The target is an anti-sigma factor antagonist from Brumimicrobium, possibly a single domain of it.

Target sequence: MSFSTQLEIQSSICILFFSGTILTKEKVDETLAIVDHELENGQKKFIIDLKELKQINSSGLNLILRIFTHIRNKGGELFLINANKTVSELFKISKLNTVFNISADKQAAINQLNAPEA

Starting nanobody, numbered sequentially along the chain: DVQLVESGGGLVHPGGSLRLSCAASGRTSSIFAVGWFRQAPGKDREFVAAIWWNIGLGYYADSVQGRFTISRDNDKNSVYLQMNSLKPEDTAVYYCAAEVRPGDLDDLDEYDYWGRGTQVTVSS

Here is the predicted structure of the unmutated complex.
């Protein structure tokens, strides 16, 4: 089952839907190109939806980390949603939960992304 | 600060194996990941493999996938790179590096601390 990313934009929030389990260089490059294109257009608010990922391997973790790095370097903000318990525990023990903003669902992430900063 | 000392390099024939070690000391609780990079004569330093410190999960460059294995000893602050099926193009100085802030594992600019390197030569 090939890895794929689909983009949806809602009210200036870019939502990336991850599916599949196998990463190729072409798919990594495609996903990063989607993110970089939206960053070039001035988008600052991103969500990755992990609903269709039951497990995440090292390639998937590093892709999320690369996306985070690209967004951070442009002053943007990233939320992860719909991680199952297994993926959520992996984020916790790796300490990525201290770096990633993780929300229970899409609406909670949207509310937090749209909240005024102090 | 984190200090890193590589060992285990040497001369080996094509098809052979070597095991590199990276001993970490200092503020090792701050380590997020440890990576191996290599630099062949006349080439840029390139990513080889990395390991998430707390979970022990390895991540590999395509050119070494299936031949190299990165691991960490839970009781020691040491990281190992088992290199099998070595080829002449694996000849390089191998550097251990530590990342203390989470970032892209294959981006050398995300690594804060570096060892001095160990030479690996694969030759007939």
């Amino acid at each position: 089952m090939s890895f794929s990313t689909q983009l949806e934009i809602q009210s200036s929030i870019c939502i990336l839907f991850f599916s599949g389990t196998i990463l190729t260089k072409e798919k990594v490059d495609e996903t990063l190109a989607i993110v970089d294109h939206e960053l070039e257009n001035g988008q600052k608010k991103f969500i990755i939806d992990l609903k269709e990922l039951k497990q995440i391997n090292s390639s998937g973790l590093n892709l999320i980390l690369r996306i985070f790095t690209h967004i951070r370097n442009k002053g943007g903000e990233l939320f992860l949603i719909n991680a199952n318990k297994t993926v959520s525990e992996l984020f916790k023990i790796s300490k990525l939960n201290t770096v990633f903003n993780i929300s229970a669902d899409k609406q909670a992430a949207i509310n937090q992304l749209n909240a005024p900063e102090a | 600060d984190v200090q890193l000392v590589e060992s285990g390099g040497g001369l080996v024939h094509p098809g052979g194996s070597l095991r590199l070690s990276c001993a970490a000391s200092g503020r090792t609780s701050s380590i997020f990941a440890v990576g191996w990079f290599r630099q062949a004569p006349g080439k840029d330093r390139e990513f080889v493999a990395a390991i998430w410190w707390n979970i022990g999960l390895g991540y590999y460059a395509d050119s070494v996938q299936g031949r190299f294995t990165i691991s960490r000893d839970n009781d020691k602050n040491s990281v190992y790179l088992q290199m099998n099926s070595l080829k002449p193009e694996d000849t390089a100085v191998y550097y251990c590096a530590a990342e203390v802030r989470p970032g892209d594992l294959d981006d050398l600019d995300e690594y804060d601390y570096w060892g001095r390197g160990t030479q690996v030569t694969v030759s007939s």

All structures and all gains or losses in binding described here are computed predictions, with no measurement to confirm them.

## Asparagine at 105

The binder's Leu105, in CDR3, rests against the target's helical Asn62 and Leu65 and hydrogen-bonds to Asn62 through its backbone. Is the p.Leu105Asn variant predicted to bind more strongly or more weakly than the starting design?

Far more weakly, and it finds no dependable position on the target. Asparagine is close to leucine in size but polar, so it probably makes a poor substitute for the hydrophobic packing.

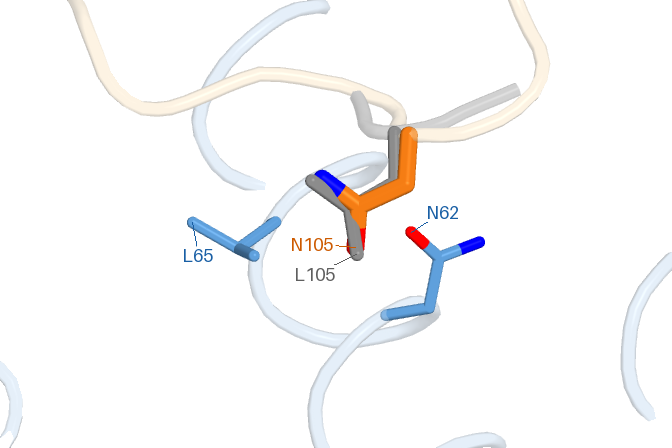
The p.Leu105Asn swap near Asn62 and Leu65, with the old side chain gray, the new one orange and target residues blue. In every panel, a dashed line is a polar contact in that particular model; the text follows the consensus of the predictions, so the two can differ.

## Valine at 54

The binder's Asn54, in CDR2, only grazes the target's Ile93, Ser94 and Lys95. Is p.Asn54Val a neutral change for predicted binding?

No, it's detrimental. Valine keeps just a faint contact with Ile93. It likely gives up a useful polar group without gaining much packing in return.

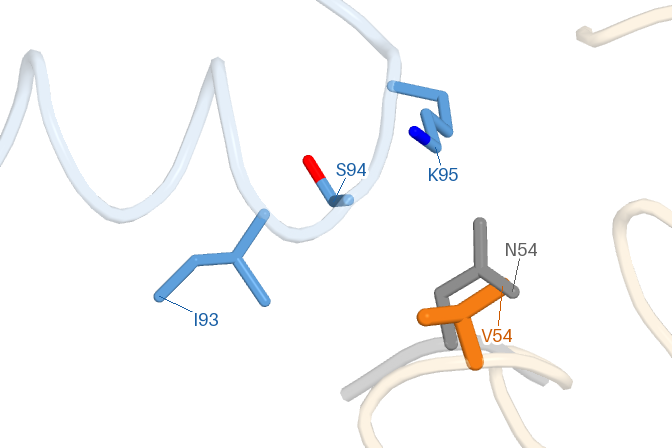
The p.Asn54Val swap beside the target's Ile93, Ser94 and Lys95.

## Glycine at 105

The swap p.Leu105Gly removes the binder side chain that lies against the target's Asn62 and Leu65. Which direction does predicted binding move?

Sharply downward, with no reliable binding arrangement. Glycine can still offer a backbone hydrogen bond, but it probably leaves a gap and loosens the loop.

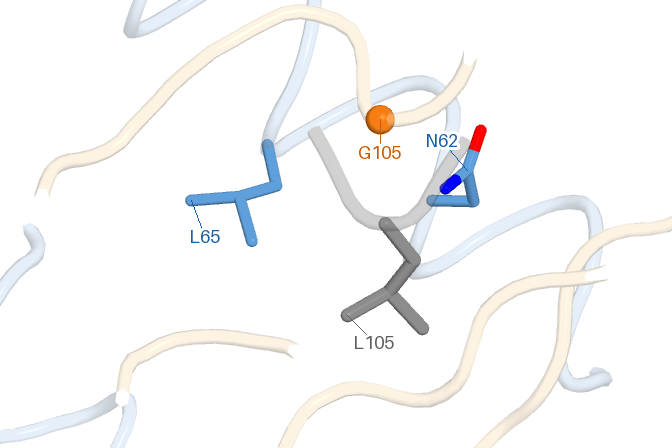
The p.Leu105Gly swap with the target's Asn62 and Leu65.

## Leucine at 32

The binder's Phe32, in CDR1, nestles against the target's Leu65 and Leu96. Is p.Phe32Leu expected to make a stronger or weaker binder than the current lead, still the starting design?

A much weaker one, whose placement is uncertain. Leucine is also hydrophobic, which suggests that this patch needs the reach or flat face of the ring.

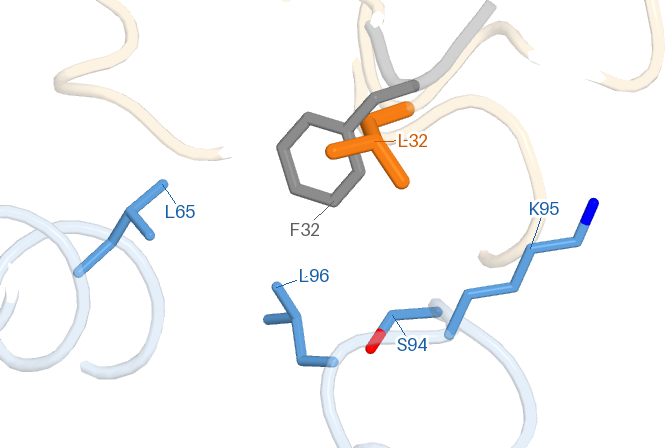
The p.Phe32Leu swap near the target's Leu65, Ser94, Lys95 and Leu96.

## Phenylalanine at 105

With p.Leu105Phe, an aromatic ring replaces the binder's leucine against the target's Asn62 and Leu65. Is that neutral as far as modelled binding goes?

No, it hurts, though less than asparagine or glycine does. The complex is again poorly defined. Keeping hydrophobic character may help somewhat, but the ring seems to be the wrong shape.

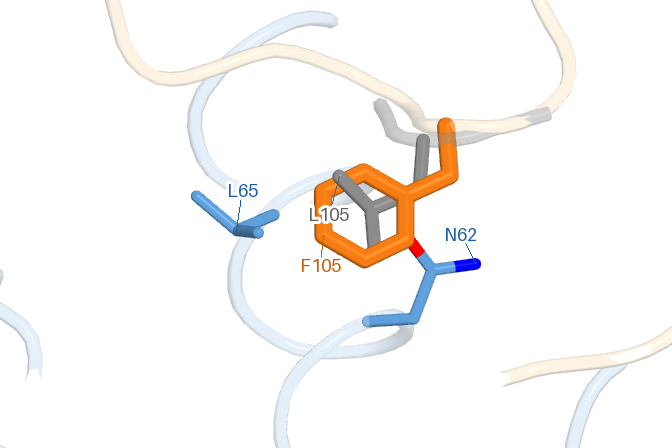
The p.Leu105Phe swap facing the target's Asn62 and Leu65.

## Tryptophan at 104

The binder's Asp104, in CDR3, lies against the target's Arg66 and forms a salt bridge with it. It also hydrogen-bonds to Asn62 and, through its backbone, to Thr69. Which way does computed binding move with p.Asp104Trp?

Downward, and no convincing complex emerges. Tryptophan removes the charge that complements Arg66 and adds considerable bulk, and either could be responsible.

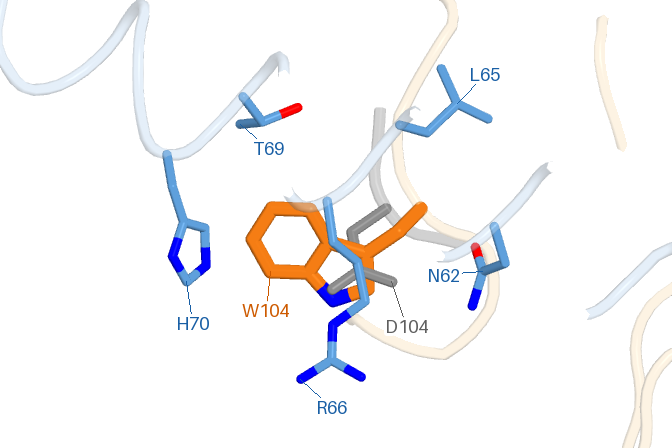
The p.Asp104Trp swap among the target's Asn62, Leu65, Arg66, Thr69 and His70.

## Tryptophan at 105

The p.Leu105Trp variant puts the largest side chain where the binder's leucine meets the target's Asn62 and Leu65. Is it predicted to be stronger or weaker than the current lead?

Far weaker, with no settled fit. Smaller, polar and larger replacements all lose ground here, pointing to a snug site that suits leucine's size and shape.

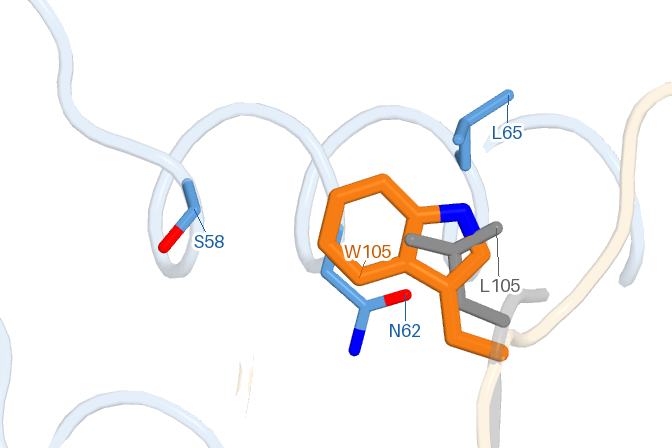
The p.Leu105Trp swap near the target's Ser58, Asn62 and Leu65.

## Phenylalanine at 52

The binder's Trp52, in CDR2, sits against Ser58, Leu61 and Asn62 on a target helix. Does p.Trp52Phe leave predicted binding unchanged?

No, it's beneficial, and this variant becomes the current lead. Phe52 keeps Ser58 and Leu61 but touches Leu65 in place of Asn62. Elsewhere, the binder's Ser29 gains a backbone hydrogen bond to the target's Lys95, and its Asn54 settles against Ile93. The smaller, wholly nonpolar ring may fit the leucines better and let neighboring loops draw closer.

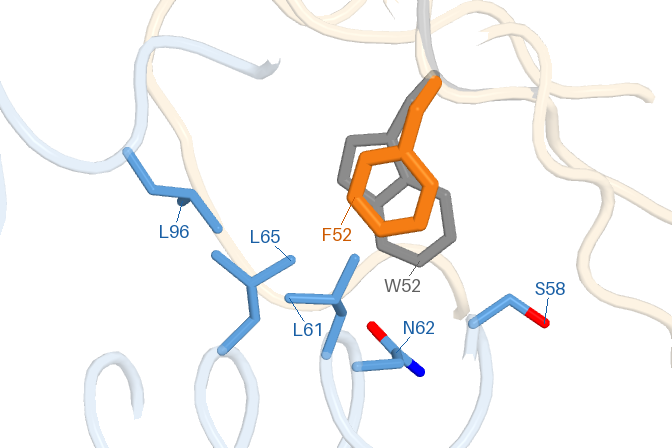
The p.Trp52Phe swap among the target's Ser58, Leu61, Asn62, Leu65 and Leu96.

## Histidine at 110

The binder's Glu110, in CDR3, contacts the target's Thr69 and makes a salt bridge with Arg72. Where does modelled binding go when p.Glu110His is added to the Phe52 lead?

Downward. Histidine loses the salt bridge and only brushes Thr69. The binder's Asp104 also loses its hold on Thr69, and its Tyr59 stops hydrogen-bonding to the target's Asn62. The acidic side chain may help anchor this edge of the interface.

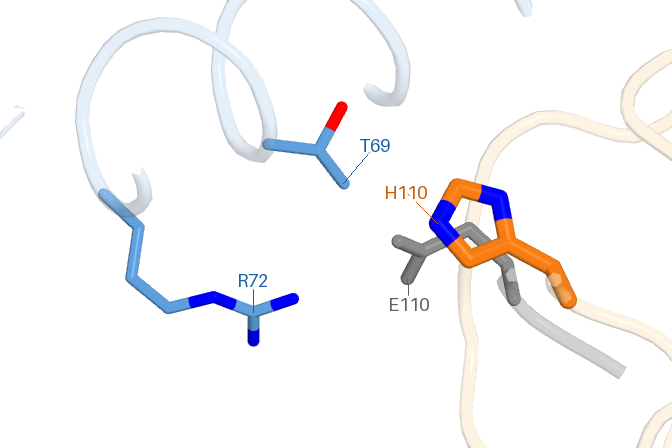
The p.Glu110His swap beside the target's Thr69 and Arg72.

## Proline at 110

The swap p.Glu110Pro replaces the same binder glutamate, partner of the target's Thr69 and Arg72. Is this variant expected to bind more tightly or more loosely than the current lead?

More loosely. Proline has no lasting contact with the target, while the binder's Asp104 slips off Thr69 and its Leu105 off Leu65. Like histidine, proline lacks a negative charge, and it may also bend CDR3 unfavorably.

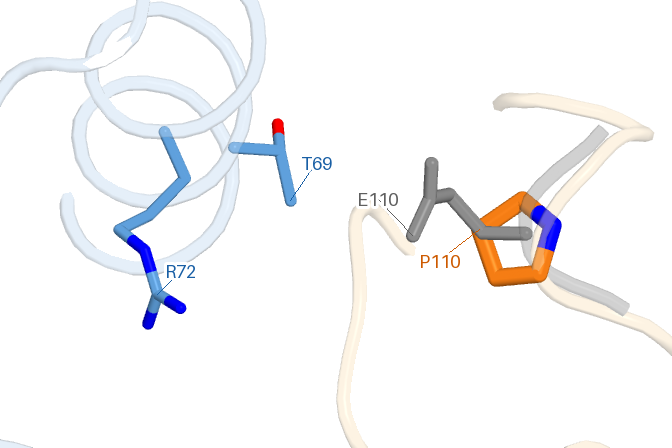
The p.Glu110Pro swap with the target's Thr69 and Arg72.

## Proline at 55 and glutamine at 99

The binder's Ile55, in CDR2, leans on the target's helical Leu90, Ile93 and Ser94, while its Glu99, in CDR3, has no stable target contact. Are p.Ile55Pro and p.Glu99Gln together neutral for predicted binding?

No, they're beneficial, and both join Phe52 in the current lead. Pro55 keeps Leu90 and Ile93, and Gln99 still has no steady partner. Hydrogen bonds from the binder's Ser29 to Lys95 and from its Asn54 to the Ile93 backbone disappear, as does Leu105's packing against Leu65, so the contacts don't explain the gain. Proline might stiffen CDR2, but neither swap can be credited separately.

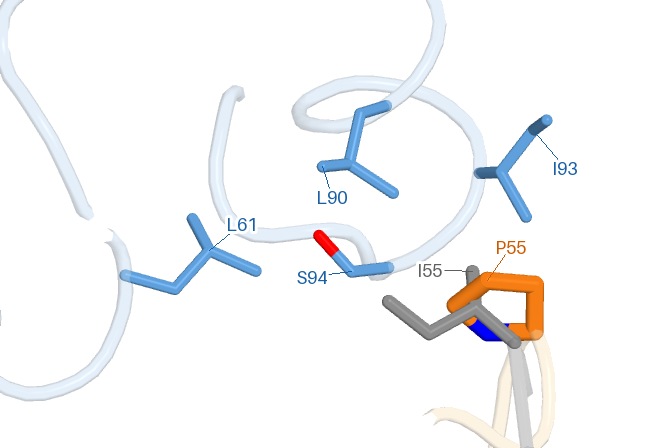
The p.Ile55Pro swap near the target's Leu61, Leu90, Ile93 and Ser94.

## Asparagine at 106

In the current lead, the binder's Asp106, in CDR3, forms a salt bridge with the target's Arg66. Which direction does computed binding take with p.Asp106Asn?

Steeply downward. Asn106 merely skims Asn62 and Arg66. The binder also loses Pro55's contact with Leu90, Asp104's backbone bond to Thr69 and Glu110's salt bridge with Arg72. In this design, the salt bridge seems to go without a replacement, and the wider interface shifts.

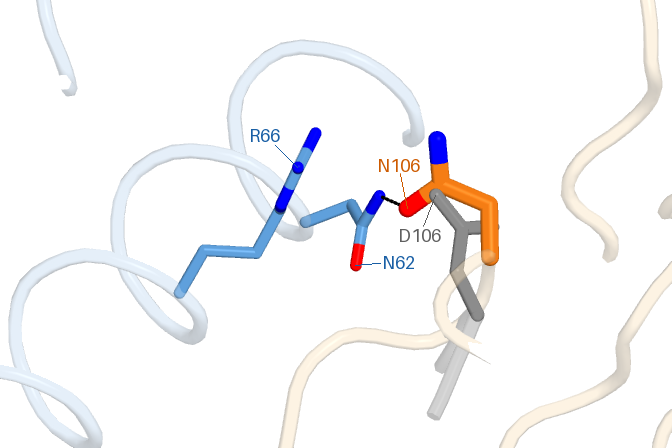
The p.Asp106Asn swap beside the target's Asn62 and Arg66.

## Lysine at 105

The binder's Leu105 now packs only against the target's Asn62, keeping its backbone bond there. Is p.Leu105Lys predicted to be stronger or weaker than the current lead?

Far weaker, with no trustworthy placement. A long, charged side chain probably fits this site poorly, and the target's nearby Arg66 may repel it. Leucine appears to matter even without steady packing against Leu65.

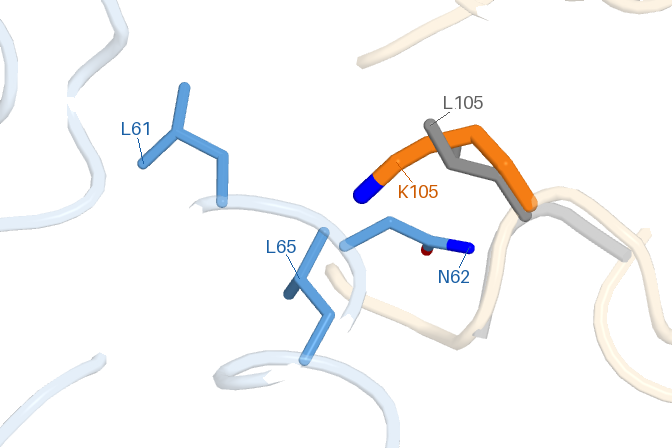
The p.Leu105Lys variant laid onto the earlier design's pose, with the target's Leu61, Asn62 and Leu65.

## Aspartate at 54

The binder's Asn54 rests against the target's Ile93 in the current lead. Is p.Asn54Asp neutral as far as expected binding goes?

No, it helps, and it is carried forward. Asp54 keeps the Ile93 contact and adds a salt bridge to Lys95 in a target loop. Aspartate likely succeeds by preserving asparagine's shape while complementing the lysine's charge, which valine cannot do.

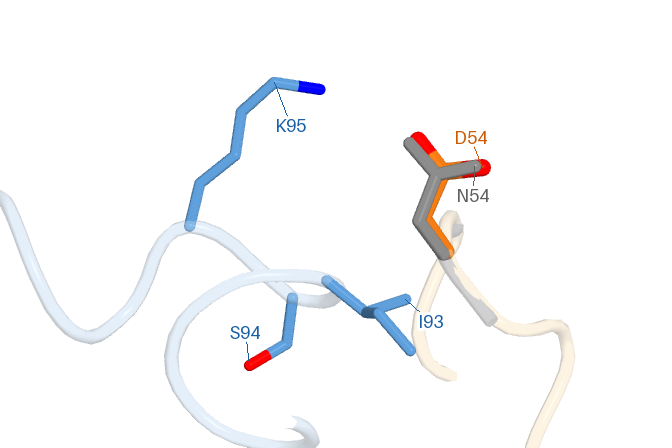
The p.Asn54Asp swap near the target's Ile93, Ser94 and Lys95.

## Asparagine at 106 alongside Asp54

The binder's Asp106 still pairs with the target's Arg66, but the current lead now carries Asp54. Which way does predicted binding move with p.Asp106Asn this time?

Upward, and the swap stays. Asn106 trades the salt bridge for a hydrogen bond to the target's Asn62. The parent designs differ only at position 54, so Asp54 may steady the complex enough for this bond to form. The contacts don't establish that, and the reversal may partly reflect uncertainty in the predictions.

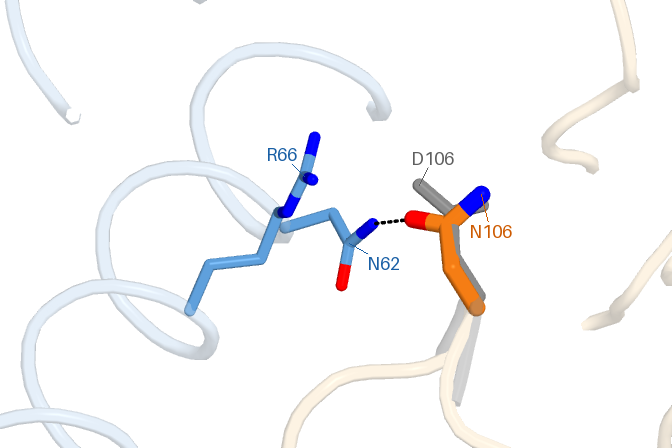
The p.Asp106Asn swap in the Asp54 design, with the target's Asn62 and Arg66.

## Phenylalanine at 54

In the current lead, the binder's Asp54 only lightly touches the target's Ile93, Ser94 and Lys95. Is the p.Asp54Phe variant modelled as a stronger or weaker binder?

Much weaker, and its position on the target is unresolved. Together with valine, this suggests that the spot favors a small polar side chain, even when its contacts look slight.

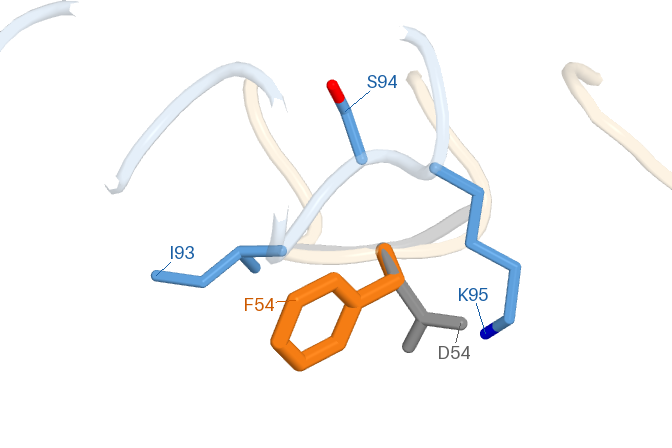
The p.Asp54Phe variant laid onto the earlier design's pose, with the target's Ile93, Ser94 and Lys95.

## The resulting design

The best design overall carries p.Trp52Phe, p.Asn54Asp, p.Ile55Pro, p.Glu99Gln and p.Asp106Asn. It is predicted to bind far better than the start, with a confidently modelled interface.

Its sequence: DVQLVESGGGLVHPGGSLRLSCAASGRTSSIFAVGWFRQAPGKDREFVAAIFWDPGLGYYADSVQGRFTISRDNDKNSVYLQMNSLKPEDTAVYYCAAQVRPGDLNDLDEYDYWGRGTQVTVSS

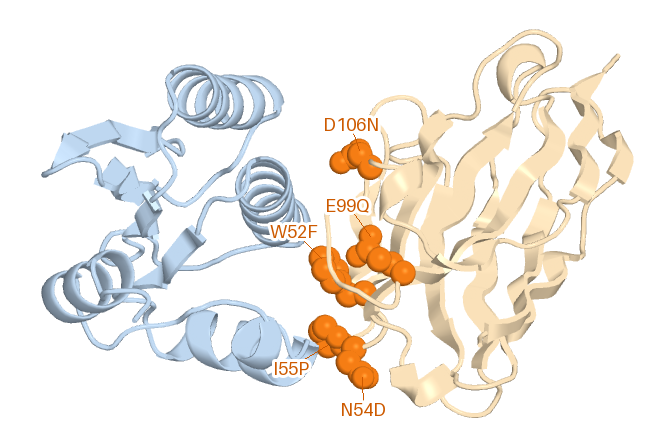
The whole final complex, with the target pale blue, the binder pale orange and side chains that differ from the start as orange spheres.

## What does this target want from a binder?

The predictions favor well-fitted nonpolar side chains over the target's hydrophobic helical surface. The binder's Phe32 covers Leu65 and Leu96, and its Phe52 covers Leu61 and Leu65. Its Pro55 meets Leu90 and Ile93, and its Pro102 meets Leu96 and Val99, although Pro55 was introduced only together with Gln99 and Pro102 was never varied.

Polar contacts gather around the target's Asn62, which hydrogen-bonds with the binder's Tyr59, Asn106 and Leu105 backbone. Nearby, the binder's Gly58 backbone bonds to the target's Ser58. Acidic side chains are favored at binder position 104, opposite Arg66, and at 54 and 110, although the salt bridges from those two do not persist in the final model. Asparagine at 106 is favored only in the design with Asp54.

The predictions argue against replacing the binder's Leu105, shrinking Phe32 to leucine, putting hydrophobic side chains at 54, or trading Asp104 and Glu110 for uncharged rings. Fit appears to matter more than bulk, and a swap needs judging in the design that will carry it.